Designing a minibinder for a DUF458 domain-containing protein

How does a small protein grip a surface that is both oily and charged? Burying nonpolar side chains is generally favorable, but taking water away from a charge is costly unless a partner replaces it. Our target, a DUF458 domain-containing protein from Candidatus Doudnabacteria, poses this problem at a largely helical site where leucine, phenylalanine and methionine lie among arginines and glutamates.

Target sequence: MQKLQFETLTQEKDLFFNDFKSPTYGSLSFDNAVSKLLSYMESEPSLGYELIIGTDSLASNHGNAEFVSAIVVHRRNRGGIYFWSKRIEANIYNLRQRIFQEALLSLRLAEQLINELKKRDLDEFSLTIHVDIGPNGESRQMLHEIVGMIRGNGFAVKTKPDSYGASSVADRHT

Starting binder, 81 residues: MAVVIDADGNRFPIPRAMAIVELDDGRYHTFLEAENEPDLTRDLSDVTLVTPSGTYRGELLLVAPYSRNRKSFFFRGRRIA

Here is the predicted structure of the unmutated complex.
Amino acid sequence: MQKLQFETLTQEKDLFFNDFKSPTYGSLSFDNAVSKLLSYMESEPSLGYELIIGTDSLASNHGNAEFVSAIVVHRRNRGGIYFWSKRIEANIYNLRQRIFQEALLSLRLAEQLINELKKRDLDEFSLTIHVDIGPNGESRQMLHEIVGMIRGNGFAVKTKPDSYGASSVADRHT
Amino acid sequence: MAVVIDADGNRFPIPRAMAIVELDDGRYHTFLEAENEPDLTRDLSDVTLVTPSGTYRGELLLVAPYSRNRKSFFFRGRRIA
């Protein structure tokens, strides 16, 4: 099996990510966010584009954590646009949980985006997941595992310091 | 569908799992999502993960208890079959 699967035995029709915001377009659904990102790329189709996904988090009081996942559409050497979605998760008690959950959310969003683009007969995109490395060494082994998981699921990955695009967006809006 | 078997032989069906990924050090890992398994609530050592692509032994690490009935885990281990 070569593709990502997050299906339940009792399948729900709602998207896991469906409440997005963008400084450029305001509040929008996932479907509308995809339409806007495609229109953005179509407006100058000869430029090089990267689709970048990342998630960052901030621990809140009482064992909650806030996760912000972002889709960034980057025009090479010309800036870009972005969309983010926020989730609050209870019972996140430690750094390991937060770091693995960031990776899982990025993988889920990447799968959701790729599946939608395939439904629209669009499958030639440069999609990269950006991973934020923590400021200390205790996250180093987890980073190795996360990078392997991302690559093993068919996505490109970049870590600090090569790109912070999506993680910087997530941090701005936490 | 994947199944997690704990050290006592209890079986936990896993309705959703990502593809198993091999690291360069020979370890295998994936994310798993359990449903309706109220006794699967913490990290477990010495588990067996059975998937269509192989059988693995290792540990199961709790990631996110989304709700009482949905939890996600990270598996890491070695292939045994």

All structures and outcomes here come from computed predictions, not measurements, and real binding may differ. Each variant is built on the running best, initially the starting binder, and compared with it. Residues are the binder's unless assigned to the target.

1. Which better describes the P13R, L23P and P65Q variant: a stronger predicted binder, or a weaker one? Result: A stronger one, and it becomes the running best. Strand residue Gln65 rests against target Asn91, as proline did. Loop position 23 gives up its contact with target Glu145, and position 13 has no lasting partner before or after. These contacts do not explain the gain.

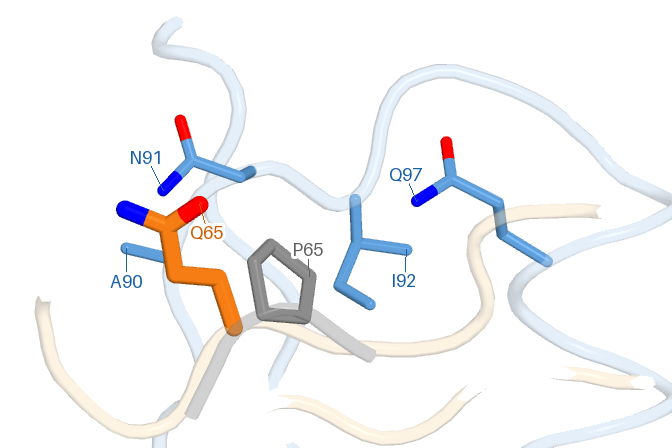
P65Q near target Asn91 and Ile92, with the old side chain gray, the new one orange and target residues blue. Throughout, dashed lines are the polar contacts of just the one model drawn; the description keeps to bonds found in a majority of the models.

2. Are I20V and L61I a predicted upgrade for binding? Result: No, a large downgrade. Loop position 20 loses a faint contact with target Leu4, while strand position 61 still lies against target Arg96. Isoleucine branches closer to the backbone than leucine and may fit less comfortably, but neither swap is tested alone.

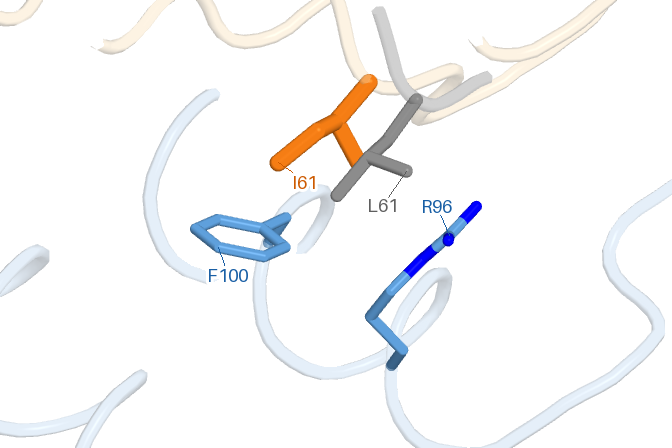
L61I beside target Arg96 and Phe100.

3. Are I20A and H29Y expected to enhance affinity or reduce it? Result: To enhance it, and both are carried forward. Strand residue Tyr29 keeps histidine's contacts with target Glu145 and Met149. The binder shifts, position 20 grazes target Asn153 instead of Leu4, and the backbone of Ala19 gains a hydrogen bond to that asparagine. The smaller loop residue and larger ring may together seat the binder better.

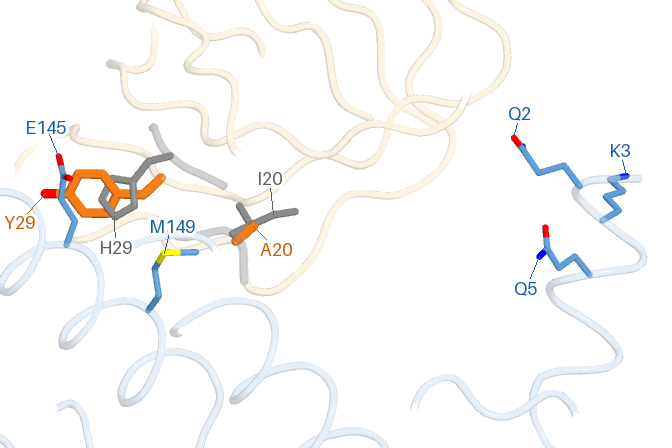
H29Y and I20A with target Lys3, Gln5, Glu145 and Met149.

4. Is predicted binding lower or higher after M18E, Y29N and A64F? Result: Much lower. The model cannot place this variant reliably, so only the old contacts guide us. Loop residue Met18 lay against target Leu107, Arg108 and Glu111, and Tyr29 against target Glu145 and Met149. A charge beside leucine, a lost ring or added bulk at strand position 64 could each be responsible.

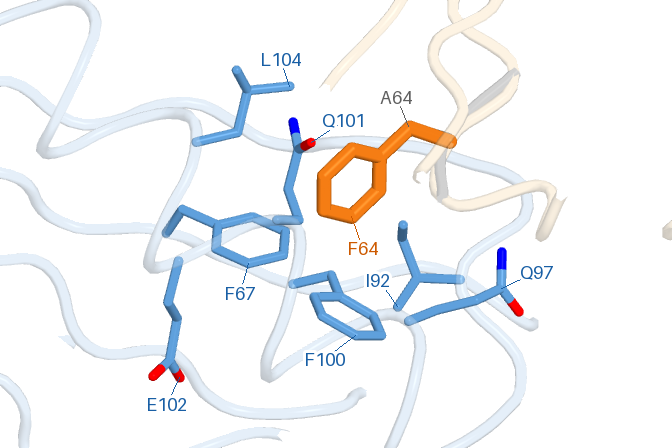
A64F laid onto the earlier design's pose, near target Ile92, Gln97 and Gln101.

5. Suppose we introduce E33W and A64M. Is binding predicted to drop? Result: Yes, sharply. Strand position 33 trades its salt bridge with target Arg108 for contact with target Leu9 and Leu104. Met64 presses against target Glu89 and Ile92, where alanine only skimmed the surface, and Phe31 loses target Leu107. New nonpolar contacts apparently fail to repay what is disturbed.

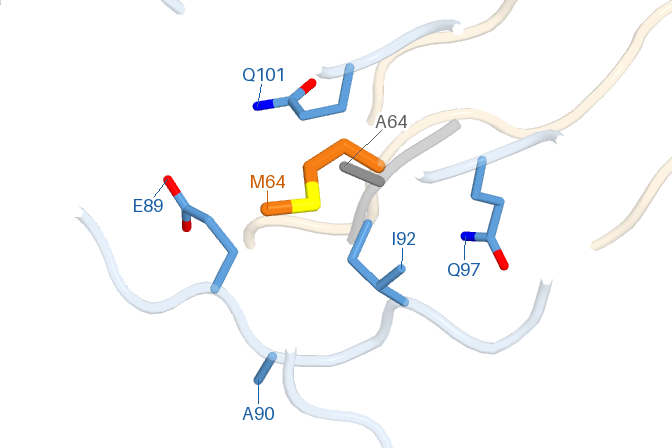
A64M near target Glu89, Ile92 and Gln101.

6. Do L62F and F74Q make a stronger predicted binder, or a weaker one? Result: A far weaker one. No dependable bound arrangement emerges. Of these strand residues, Leu62 made a backbone hydrogen bond to target Arg96, and Phe74 covered target Phe100, Glu145 and Met149. Polar glutamine plausibly suits that largely oily patch poorly, though the new ring at 62 may also interfere.

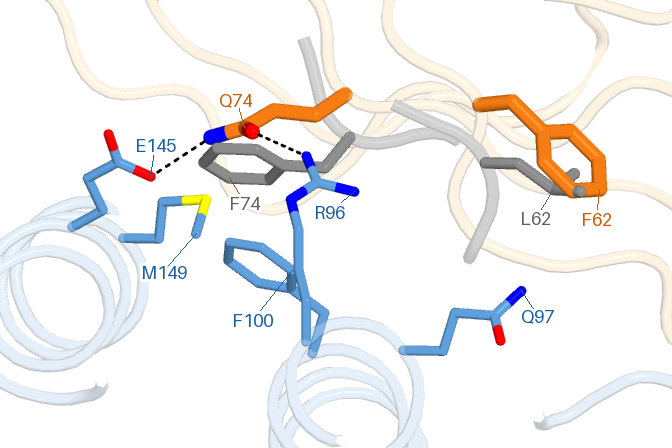
F74Q and L62F with target Arg96, Phe100 and Met149.

7. Are F31L, E33D and L61K a predicted upgrade over the running best? Result: No, a steep downgrade. The binder's placement becomes uncertain. Strand residue Phe31 spanned target Phe100, Leu104, Leu107 and Met149, which leucine may cover less fully. Asp33 also has less reach toward target Arg108, and Lys61 puts a positive charge where leucine met target Arg96.

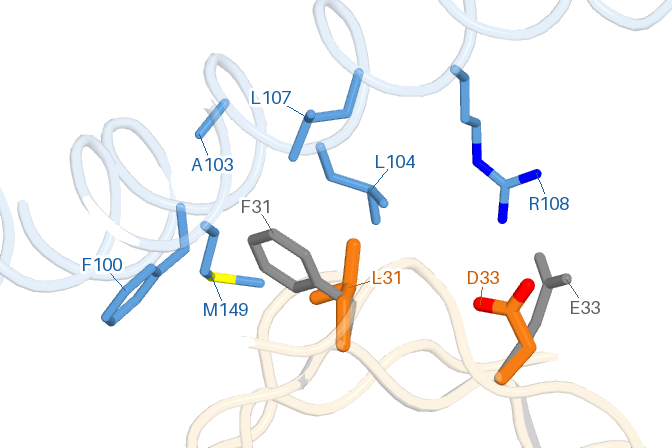
F31L and E33D laid onto the earlier design's pose, near target Phe100, Leu104 and Arg108.

8. Should we expect F31Y and R76H to enhance affinity or reduce it? Result: To reduce it greatly. Tyr31 hydrogen-bonds to the backbone of target Phe100 but loses target Leu107. At strand position 76, a hydrogen bond and packing replace the salt bridge to target Glu145. Burying a hydroxyl and giving up a charge pair are both plausible costs.

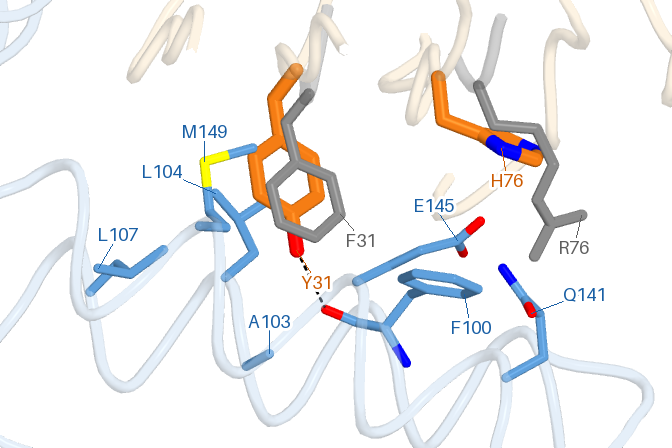
F31Y and R76H with target Phe100, Leu107 and Glu145.

9. Is computed binding lower or higher after A19G and L61I? Result: Lower. Gly19 keeps the backbone hydrogen bond to target Asn153 but loses alanine's contact with target Leu107, and it may loosen the loop. Arg16 also loses a salt bridge to target Glu111. Ile61 still meets target Arg96, though its presence in a second setback makes it suspect.

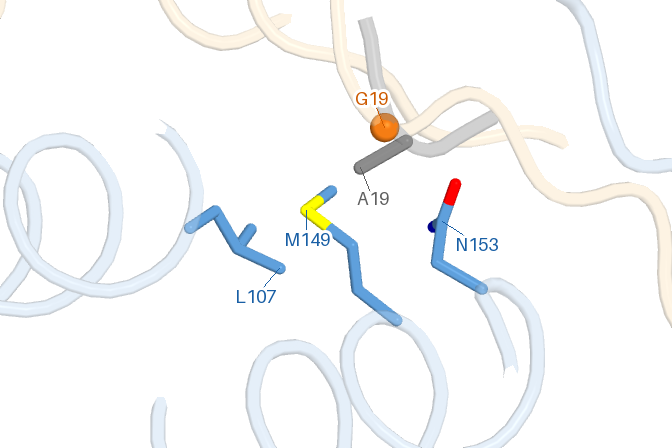
A19G near target Leu107, Met149 and Asn153.

10. Assume we make A19P and F31L. Is binding predicted to drop? Result: Yes, by a wide margin. The model finds no convincing complex. Proline restricts the backbone and lacks an amide hydrogen, which could upset the bond from position 19 to target Asn153. Leu31 again removes the ring from the target's hydrophobic patch.

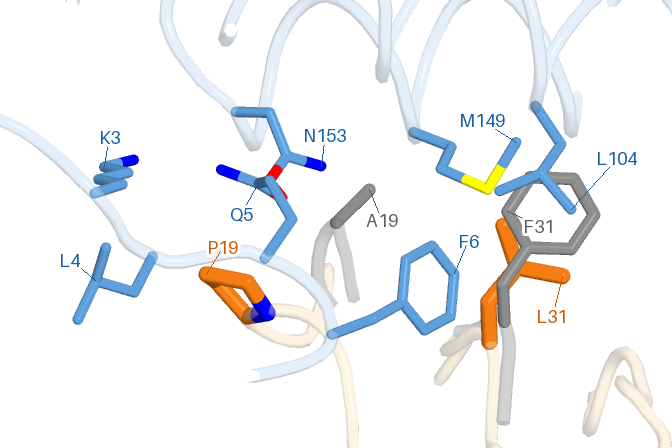
F31L and A19P with target Leu104, Met149 and Asn153.

11. Is the F31M, E33D and D43E variant modelled as a stronger binder or a weaker one? Result: Much weaker. Met31 keeps most of phenylalanine's partners but misses target Leu107, while Asp33 preserves the salt bridge to target Arg108. Target Arg96 loses both its salt bridge with loop position 43 and its backbone hydrogen bond with Leu62. Keeping a charge does not guarantee keeping its partner.

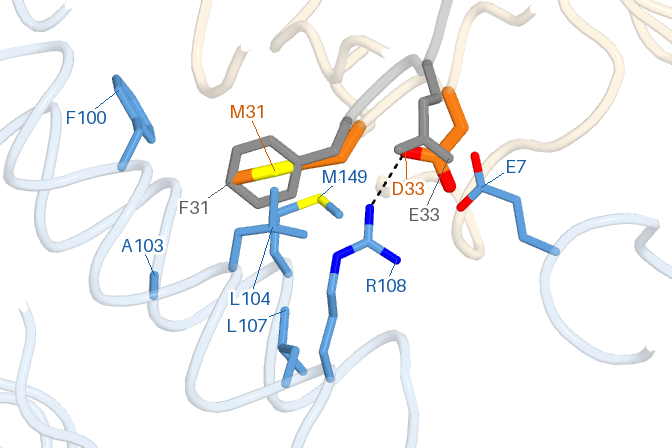
F31M and E33D with target Phe100, Leu107 and Arg108.

12. Do Q65D and F74L upgrade predicted binding? Result: No, they are a downgrade. Asp65 still touches and hydrogen-bonds to target Asn91. Leu74 retains target Phe100 and Met149 but no longer reaches target Glu145. Leucine may be a partial substitute for the ring, although the new charge at 65 could also matter.

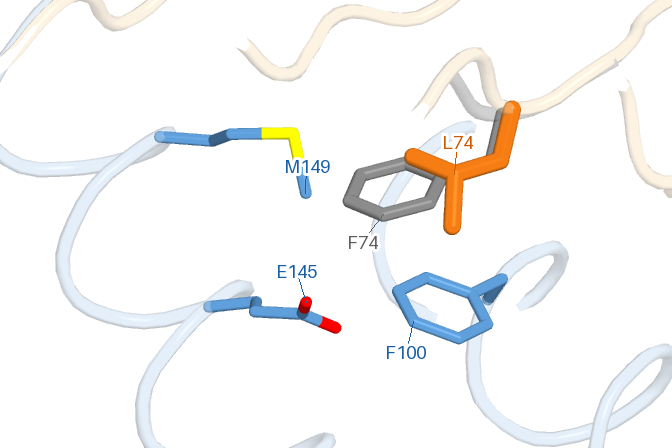
F74L beside target Phe100, Glu145 and Met149.

13. Are P15A and S53A expected to be affinity-enhancing or affinity-reducing? Result: Enhancing, and this becomes the running best. Neither strand position 15 nor loop position 53 holds a lasting target contact, before or after. Elsewhere, Met18 gains target Met149 and Tyr66 gains target Phe16, while Arg16 leaves both the like-charged target Arg108 and its salt bridge with target Glu111. The benefit is presumably indirect.

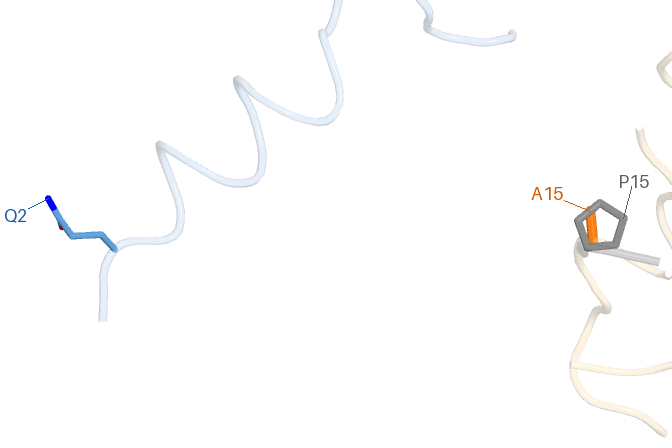
P15A with target Gln2.

14. Is modelled binding lower or higher after F74M and R76P? Result: Far lower. No trustworthy placement remains to inspect. Phe74 lay against target Phe100 and Glu145, and Arg76 paired with that same glutamate. Both ring and charge are now gone, and proline may also distort the strand that carried them.

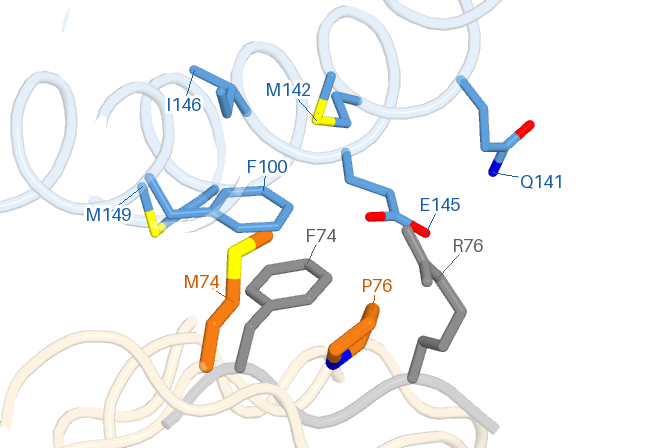
F74M and R76P with target Phe100, Met142 and Glu145.

15. Suppose Y29W, L61M and R76A go in together. Is binding predicted to fall? Result: Yes, steeply. Ala76 cannot form the salt bridge to target Glu145. Trp29 trades target Met149 for His144 and Gly148, and Met61 adds target Phe100. The binder shifts, and both Met18 and Phe31 lose target Leu107, so the new contacts seem to come at the expense of established ones.

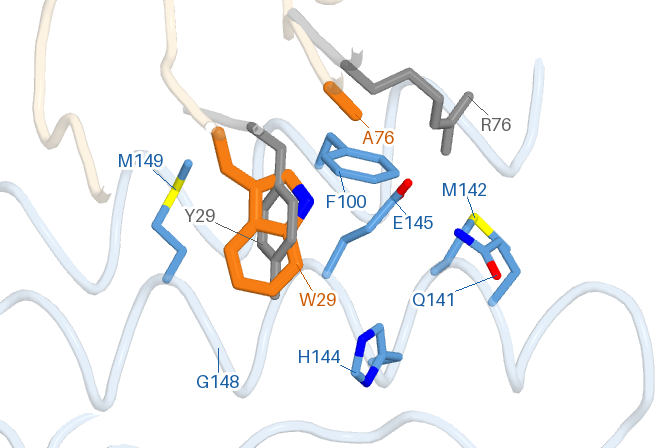
Y29W and R76A with target His144, Glu145 and Gly148.

16. Which describes the N10R, M18K and Q65E variant: a stronger predicted binder, or a weaker one? Result: A far weaker one. Lys18 touches target Arg108 and forms a salt bridge with target Glu111, abandoning methionine's contacts with target Leu104, Leu107 and Met149. Position 10 stays unengaged, and Glu65 meets target Asn91 more fully. Lost hydrophobic packing is a likely cause, though it is not isolated.

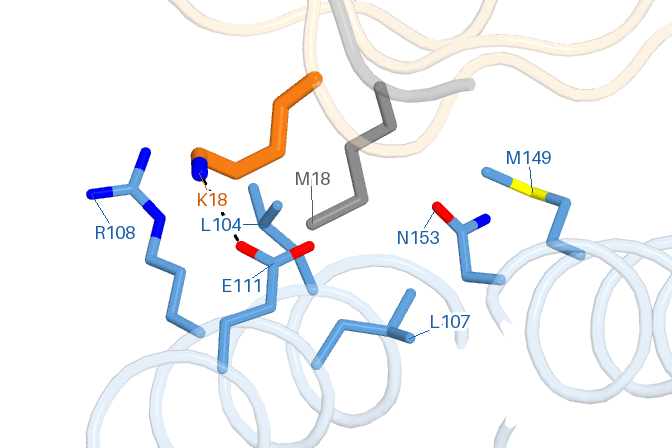
M18K near target Leu107, Glu111 and Met149.

17. Are D43M and A64P an upgrade for predicted binding? Result: No, a major downgrade. The modelled complex is too uncertain to read. Methionine cannot replace the salt bridge from Asp43 to target Arg96. Ala64 only brushed target Gln97 and Gln101, but proline there may disturb the neighboring backbone hydrogen bonds to the target.

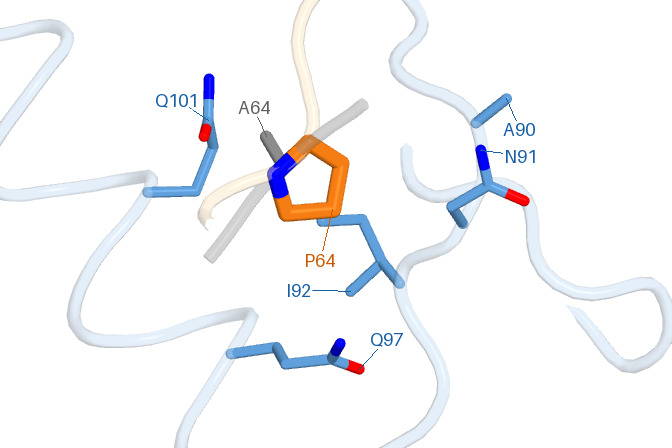
A64P near target Ile92, Gln97 and Gln101.

18. Are R27Q, Q65T and R76H expected to raise affinity or reduce it? Result: To reduce it greatly. Strand position 27 loses its hydrogen bond to target His144, while Thr65 settles against target Asn91. His76 again offers target Glu145 a hydrogen bond in place of a salt bridge, and Met18 and Tyr29 lose target Met149. Both polar and nonpolar losses probably contribute.

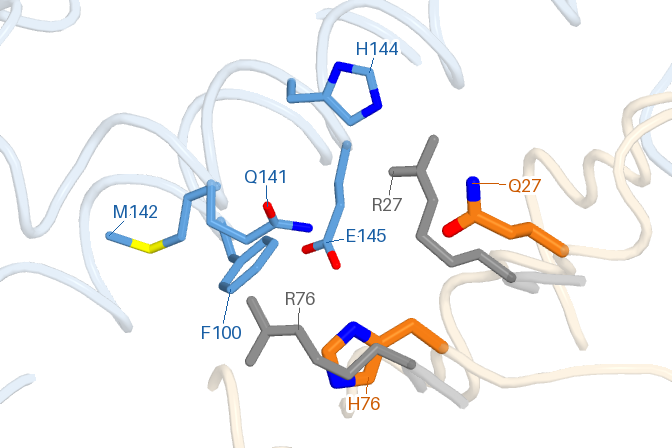
R76H and R27Q with target His144 and Glu145.

The best design overall is variant 13, which carries P13R, P15A, I20A, L23P, H29Y, S53A and P65Q and is predicted to bind far better than the start.

Final sequence: MAVVIDADGNRFRIARAMAAVEPDDGRYYTFLEAENEPDLTRDLSDVTLVTPAGTYRGELLLVAQYSRNRKSFFFRGRRIA

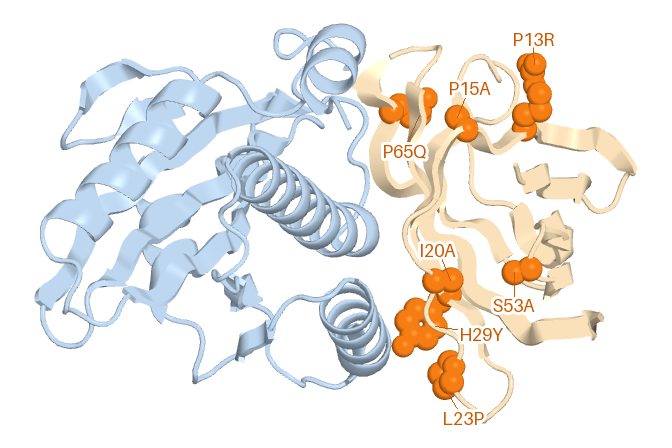
The whole final complex, with the target pale blue, the binder pale orange and side chains that differ from the start as orange spheres.

So what does this target want? Because the swaps come in groups, preferences at single positions are inferences. The predictions favor nonpolar cover over target Phe100, Leu104, Leu107 and Met149, supplied by the binder's Phe31, Phe74 and Met18, with aromatic Tyr29 alongside. Around that patch they favor matched charges: Glu33 with target Arg108, Asp43 with target Arg96, and Arg76 with target Glu145. Backbone hydrogen bonds join Ala19, Leu62 and Val63 to target Asn153, Arg96 and Gln97, respectively, and Arg27 hydrogen-bonds to target His144.

The predictions also favor alanine at binder positions 19, 20 and 64, and leucine at 61. They argue against a charge at 18, replacing phenylalanine at 31 or 74, proline at 19, 64 or 76, and giving up any of those salt bridges for extra packing.